Substitutions in a minibinder against a RimI-like acetylase

The target is a ribosomal protein S18 acetylase RimI-like enzyme from Actinomycetes.

Target sequence: MGDWEVRLIGSDGLTEGETTGVVALLRALVAGGAALGWVEPPPAAEVVALLETLTAAVPSGDAAIALAVVPADGAEEVAGFGYWRRYDRPTHRPNADLEKLAVDPDRQGLGLGRTLLTTLIAAALRHRIEVLTLDLRGDNTRAAALYKKLGFHQYGRLDRFVAVGEARYDKLLYALDLRELRGPA

Starting binder sequence: VTEEELEEFRKQRPQRRKIEDRLLEIFEGLFGRLREAGMDQGKLYDVYYEFFEKFAALQNAKFRKEYEALLSEILAYFGELEAMIAELEAQD

In silico complex, binder last:
Amino acid sequence: MGDWEVRLIGSDGLTEGETTGVVALLRALVAGGAALGWVEPPPAAEVVALLETLTAAVPSGDAAIALAVVPADGAEEVAGFGYWRRYDRPTHRPNADLEKLAVDPDRQGLGLGRTLLTTLIAAALRHRIEVLTLDLRGDNTRAAALYKKLGFHQYGRLDRFVAVGEARYDKLLYALDLRELRGPA
Amino acid sequence: VTEEELEEFRKQRPQRRKIEDRLLEIFEGLFGRLREAGMDQGKLYDVYYEFFEKFAALQNAKFRKEYEALLSEILAYFGELEAMIAELEAQD
């Protein structure tokens, strides 16, 4: 396996090659059954539109995008992708949701998911996010263990809420409450 | 830095992953002890922030010398946290 590098995406956004790599990664993961919020592999145009929306939010600190790339001869391959964005609802603006965390399955066990997540947490701290939320499919015990180790706690469960065809999975609701790290006013 | 040295560093990702996993375990323990010792919540926030800034930088180091310097910074920071714990526990 080649070595990977994780970095935050700046205001210039992803390169065309990086964008193509994210599209390919997400489509392959969804085709393989990954719980990324799509039932079918997303069209490239939908992923491109998402990336443009997120990139526009980066300069203000309203979003952070972490990308894992593997240097290759003449090109870079995308091995991982994750992001958070602030809630749009005015009463929720201090908080952000970690909506997607995607790792190339051939690179699992090398700490890539952890690296993406800790990079995103550092960005959230830099931007004074008060609470990070996420949800995950209840069969993903490895991710749950990692989230707990990093300070996330489960605050809810919706039984058989996630539908993929005829399959039903629980939705587990996790939060990292950065306010609990601050003293009482 | 030579291209050979960079290639050797890249091949060490599995070893670096193990180090990074261990650092996270150590930090989790130290952070829990700081909280149990009654460290001020504002200071707990600063500790969490400081660690994750350093940890993110470590995970993305591009060559061995950079990695070793960042690792040394984290280990020194752990020593500072242990001293803080000892002081807080002595005042208990």
């Amino acid at each position: 396996m080649g070595d990977w590098e994780v970095r935050l995406i700046g205001s210039d956004g992803l390169t065309e090659g990086e964008t193509t790599g994210v599209v390919a990664l997400l489509r392959a993961l969804v085709a393989g059954g990954a719980a990324l919020g799509w039932v079918e592999p997303p069209p490239a145009a939908e992923v491109v539109a998402l990336l443009e929306t997120l990139t526009a939010a980066v300069p203000s600190g309203d979003a952070a995008i972490a990308l894992a790339v593997v240097p290759a001869d003449g090109a870079e391959e995308v091995a991982g992708f994750g992001y958070w964005r602030r809630y749009d609802r005015p009463t929720h603006r201090p908080n952000a949701d970690l909506e997607k965390l995607a790792v190339d399955p051939d690179r699992q066990g090398l700490g890539l998911g952890r690296t993406l997540l800790t990079t995103l947490i550092a960005a959230a701290l830099r931007h004074r996010i008060e609470v990070l939320t996420l949800d995950l499919r209840g069969d993903n015990t490895r991710a749950a263990a990692l989230y707990k180790k990093l300070g996330f706690h489960q605050y809810g469960r919706l039984d058989r809420f996630v539908a993929v065809g005829e399959a039903r999975y629980d939705k587990l609701l996790y939060a990292l409450d950065l306010r609990e790290l601050r003293g009482p006013a | 830095v030579t291209e050979e040295e960079l290639e050797e560093f890249r091949k060490q990702r599995p070893q670096r992953r193990k180090i990074e996993d261990r650092l996270l375990e150590i930090f989790e323990g130290l952070f829990g002890r700081l909280r149990e010792a009654g460290m001020d919540q504002g200071k707990l926030y600063d500790v969490y922030y400081e660690f994750f800034e350093k940890f993110a930088a470590l995970q993305n180091a591009k060559f061995r010398k950079e990695y070793e310097a960042l690792l040394s910074e984290i280990l020194a920071y752990f020593g500072e946290l242990e001293a803080m714990i000892a002081e807080l526990e002595a005042q208990d």

All structures and binding outcomes here are computer predictions, not measurements.

The first mutant carries Lys62Asn, at a binder loop position where lysine forms a salt bridge with target Glu5. Predicted affinity is far lower than for the starting design, which remains the running best. The mutant cannot be placed reliably on the target, but a short, neutral asparagine presumably forfeits the charge pair.

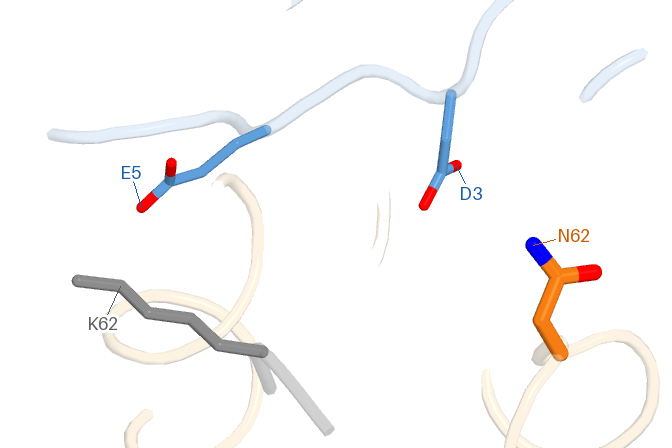
Lys62Asn is overlaid on the earlier pose near target Asp3 and Glu5, with the old side chain gray, the new one orange and target residues blue. Dashes in these pictures mark polar contacts in a single prediction; some don't hold up in repeat predictions, and the text doesn't count them.

Phe52Arg replaces a ring in binder helix 2 that rests against target Thr118 and Leu150. The substitution is computed to be strongly unfavorable. No dependable bound structure emerges, and the likely cost is putting a charge on a largely nonpolar patch.

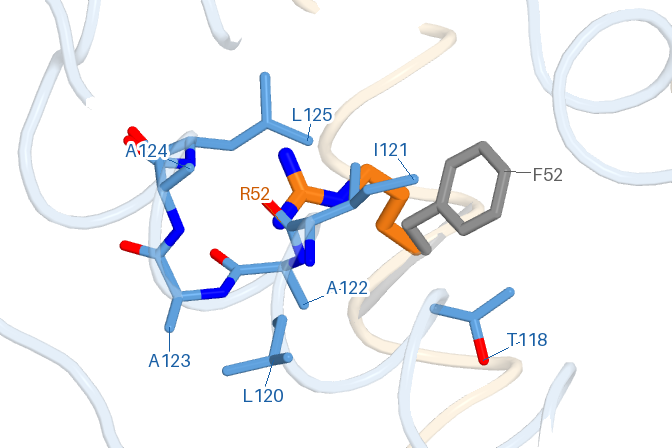
Phe52Arg is overlaid on the earlier pose beside target Thr118, Ile121, Ala122 and Leu125.

The next mutant combines Asp21Glu in helix 1 with Gln41Asp and Asn60Glu in helix 2. Asp21 pairs with target Arg114, Gln41 grazes the target loop around Glu180, and Asn60 hydrogen bonds to the backbone of target Val6. Predicted affinity falls sharply. With the binding geometry uncertain, the loss cannot be assigned to any one substitution.

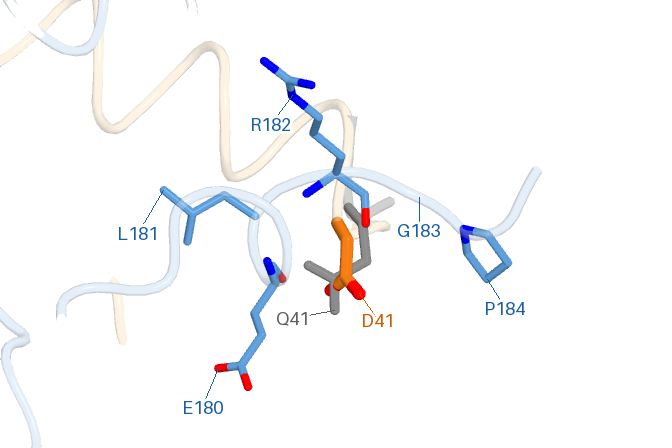
Gln41Asp is overlaid on the earlier pose near target residues Glu180 to Pro184.

Gln59Tyr alters a helix 2 residue that hydrogen bonds to target Arg114, Thr115 and Thr118. This mutant has much lower predicted affinity. Its contacts are unresolved, though a bulky, rigid ring probably cannot reproduce the amide's hydrogen bonds.

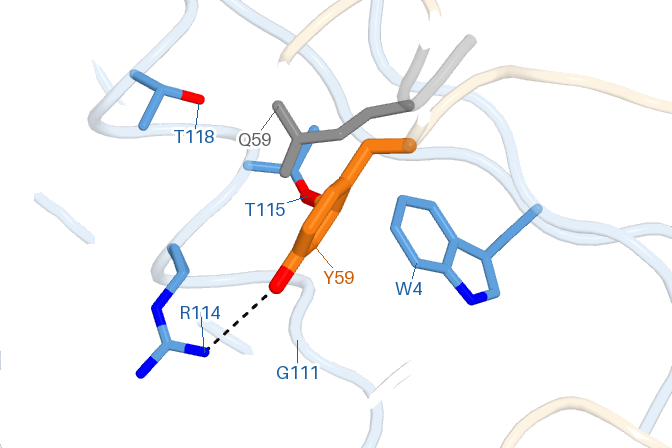
Gln59Tyr is shown with target Arg114, Thr115 and Thr118.

Arg13Trp and Glu25Tyr in helix 1 are tested with Tyr45Phe in helix 2. Arg13 forms a salt bridge with target Asp3 and bonds to the Trp4 backbone, while Glu25 only brushes target Lys149. Tyr45 lies against target Leu125 and Leu178 and bonds to the Leu125 backbone. The combination is computed to be highly unfavorable. Lost polar contacts may contribute, but there is no reliable complex to check this against.

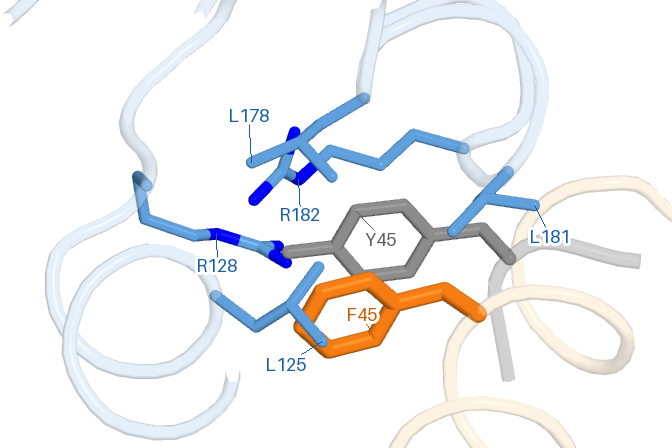
Tyr45Phe is shown with target Leu125, Arg128 and Leu178.

Glu20His changes a helix 1 residue that forms a salt bridge with target Arg114. Predicted affinity is lower. The mutant's placement is uncertain, but a mostly neutral histidine is plausibly a poorer partner for arginine.

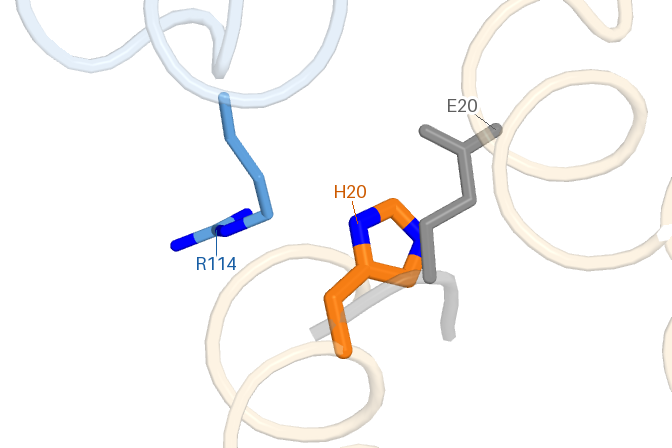
Glu20His is shown beside target Arg114.

Glu20Thr puts a small polar residue in place of the same partner of target Arg114. It is computed to be unfavorable, again without a trustworthy pose. Both replacements remove the carboxylate, suggesting that negative charge matters here. The starting design is still the running best.

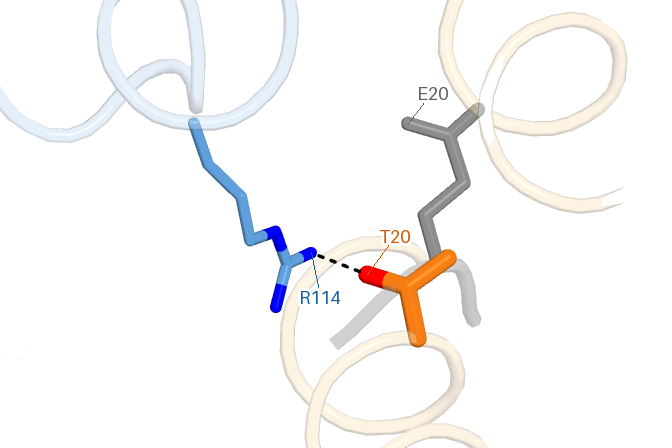
Glu20Thr is shown beside target Arg114.

Glu28Phe replaces a helix 1 glutamate that has only marginal contact with target Lys149. Predicted affinity is much higher, and this mutant becomes the running best. Phe28 settles against target Leu150, probably burying nonpolar surface that glutamate leaves unused. Elsewhere, binder Asp21 gains a salt bridge with target Lys149, while binder Arg13 loses its hydrogen bond to target Trp4.

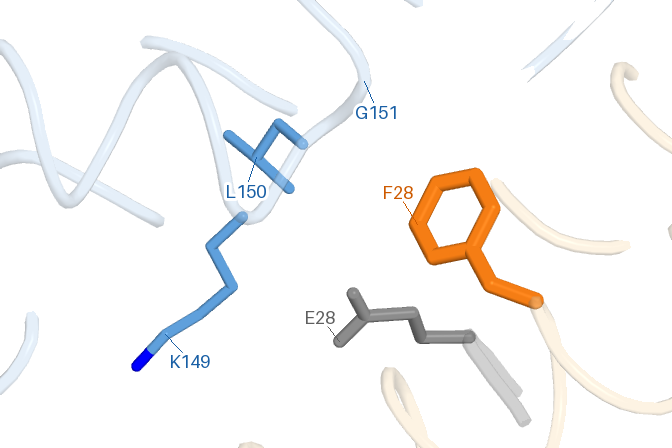
Glu28Phe is shown with target Lys149, Leu150 and Gly151.

On this background, Arg10Lys, Arg13Thr and Arg35Glu are made together in helix 1. Arg10 touches target Asp3, and Arg13 pairs with that aspartate while contacting target Trp4 and Leu110. Arg35 bonds to the backbone of target Leu181 and leans on Arg182. Predicted affinity drops, so the set is not kept. Lys10 still touches target Asp3, but Thr13 retains only the Leu110 contact and Glu35 scarcely reaches the target. The polar contacts lost at positions 13 and 35 could each contribute.

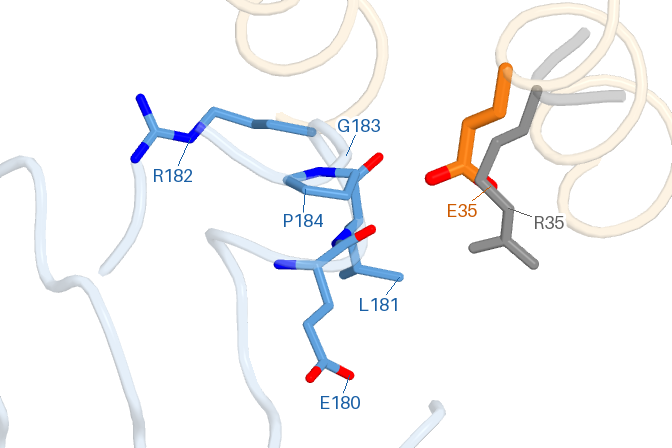
Arg35Glu is shown with target Glu180, Leu181 and Arg182.

Another mutant joins Arg35Phe, Phe52Tyr and Asn60Gln. In the running best, Arg35 and Asn60 bond to the target backbone at Leu181 and Val6 respectively, and Phe52 covers target Thr118 and Leu150. The set is computed to be very unfavorable. Phe35 makes almost no contact, whereas Tyr52 adds packing with target Ile121 and a bond to the Leu150 backbone. Gln60 keeps the Val6 bond and reaches target Thr115. The added contacts evidently do not offset the cost, whose source is not isolated.

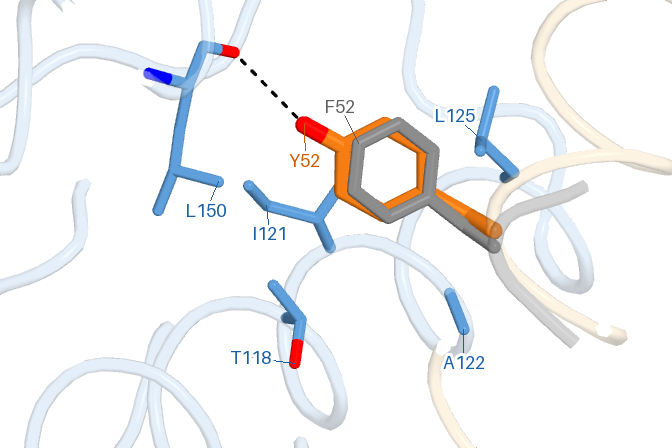
Phe52Tyr is shown with target Thr118, Ile121 and Leu150.

Asn60Gln is then tested alone, lengthening the residue that packs against and bonds to target Val6. Predicted affinity is far below that of the running best, which stays unchanged. Gln60 preserves both interactions, so the contacts do not explain the result. This substitution may also account for some of the preceding mutant's loss.

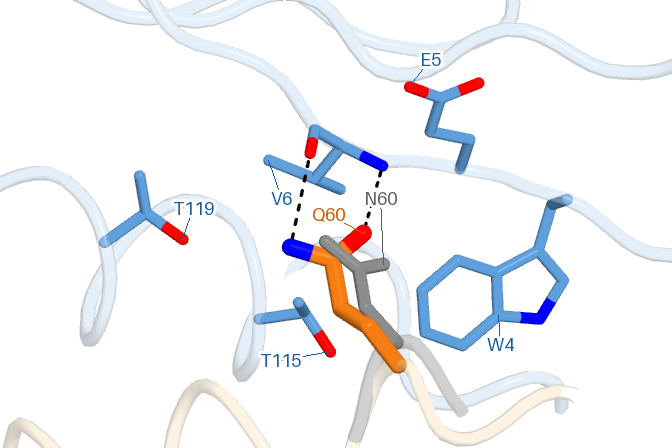
Asn60Gln is shown with target Glu5, Val6 and Thr115.

Tyr48Gly removes a helix 2 side chain that lies against target Leu125, Leu178 and Leu181. The substitution is computed to be strongly favorable and joins Glu28Phe in the running best. Gly48 hardly meets the target, but binder Phe28 now reaches target Leu181 and binder Phe31 reaches target Glu180. Binder Arg35 and Tyr45 lose their hydrogen bonds to the target backbone. Although glycine usually destabilizes a helix, removing the large ring may let the target loop fit better against the binder's phenylalanines.

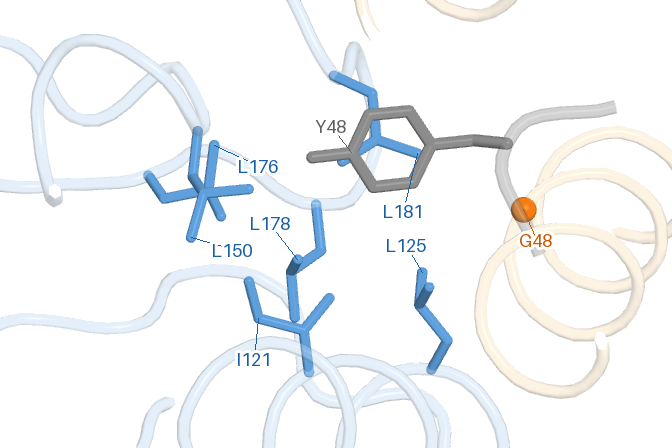
Tyr48Gly is shown with target Leu125, Leu178 and Leu181.

Asp21Tyr, Gly48Val and Asn60Val are introduced together. Asp21 bridges target Arg114 and Lys149, Gly48 sits at the edge of contact with target Leu125 and Leu181, and Asn60 touches target Glu5 and bonds to Val6. A large decrease in predicted affinity follows, and no bound arrangement is well defined. Lost salt bridges, renewed crowding at position 48 and loss of the amide at position 60 are all possible causes.

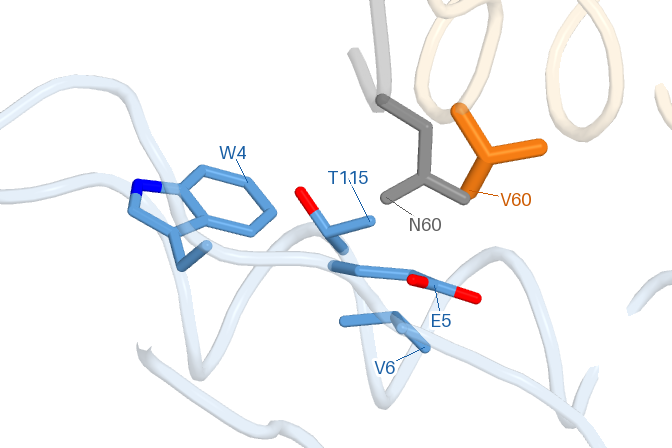
Asn60Val is shown with target Trp4, Glu5, Val6 and Thr115.

Phe55Leu and Asn60Gln in helix 2 are combined with Asp92Gln at the binder's C terminus. Phe55 rests on target Thr118, Asn60 engages target Glu5 and Val6, and Asp92 has no persistent partner on the target. Predicted affinity is higher, and all three substitutions enter the running best. Leu55 keeps the Thr118 contact, Gln60 holds the Val6 bond while trading target Glu5 for Trp4 and Thr115, and Gln92 remains unengaged. Since Asn60Gln alone is strongly unfavorable in the earlier background, either its effect depends on context or the accompanying substitutions outweigh it.

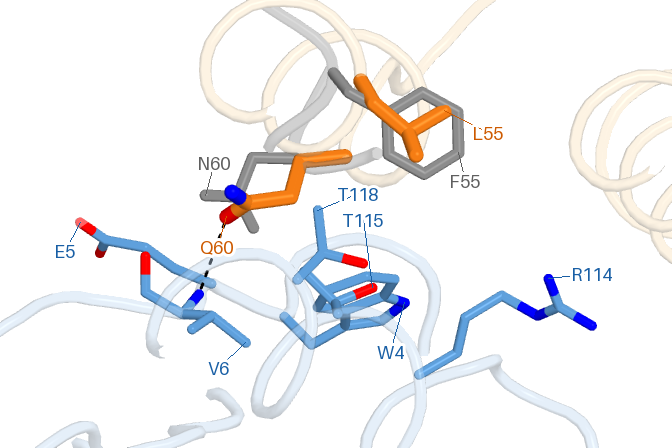
Asn60Gln and Phe55Leu are shown with target Trp4, Val6, Thr115 and Thr118.

Asp21Leu, Phe28Leu and Arg35Val all fall in helix 1. Asp21 pairs with target Arg114 and Lys149, Phe28 spans target Leu150, Gly151 and Leu181 to Pro184, and Arg35 touches target Glu180 near the similarly charged Arg182. The mutant is computed to be markedly unfavorable and is not kept. Its position on the target is unclear, but losing the salt bridges and the broad aromatic face offers a plausible explanation.

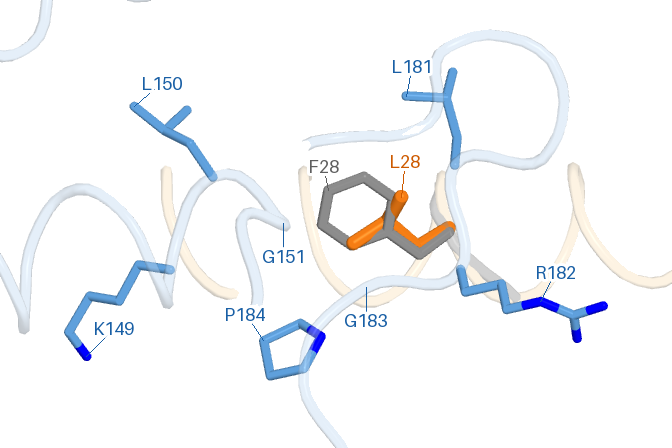
Phe28Leu is overlaid on the earlier pose near target Leu150, Gly151 and Leu181 to Pro184.

The best design overall carries Glu28Phe, Tyr48Gly, Phe55Leu, Asn60Gln and Asp92Gln. Its predicted affinity is far higher than that of the starting design, and its interface is modelled with confidence.

Final binder sequence: VTEEELEEFRKQRPQRRKIEDRLLEIFFGLFGRLREAGMDQGKLYDVGYEFFEKLAALQQAKFRKEYEALLSEILAYFGELEAMIAELEAQQ

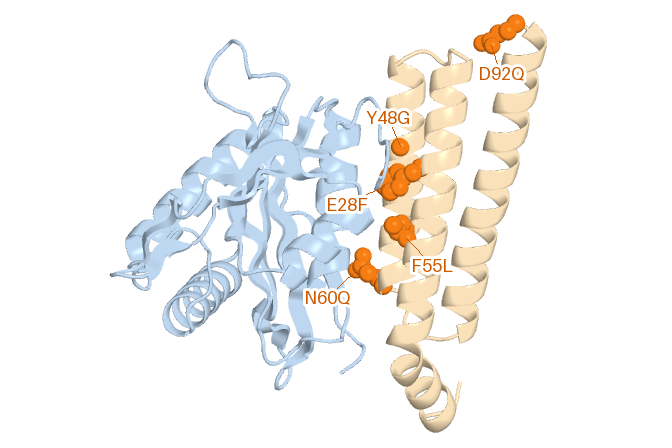
The final complex is shown with the target pale blue, the binder pale orange and side chains that differ from the start as orange spheres.

Against this target, the predictions favor nonpolar packing supported by specific polar contacts. Binder Phe28 covers target Leu150 and the loop from Leu181 to Pro184, while binder Phe52 covers the target helix from Thr118 to Leu125. Glycine is preferred to tyrosine at binder position 48, apparently because it leaves room. Acidic side chains at binder positions 20 and 21 meet target Arg114, with Asp21 also reaching target Lys149. Binder Gln59 supplies a hydrogen bond to target Thr118, and binder Lys62 engages the target's N-terminal segment. Leucine at binder position 55 and glutamine at 60 are supported only in combination with Asp92Gln and on the Gly48 background. The predictions argue against arginine at position 52, tyrosine at 59, and the tested replacements that remove the charge at 20 or 62. They also point to keeping Asp21, although that evidence comes only from mutants with several substitutions.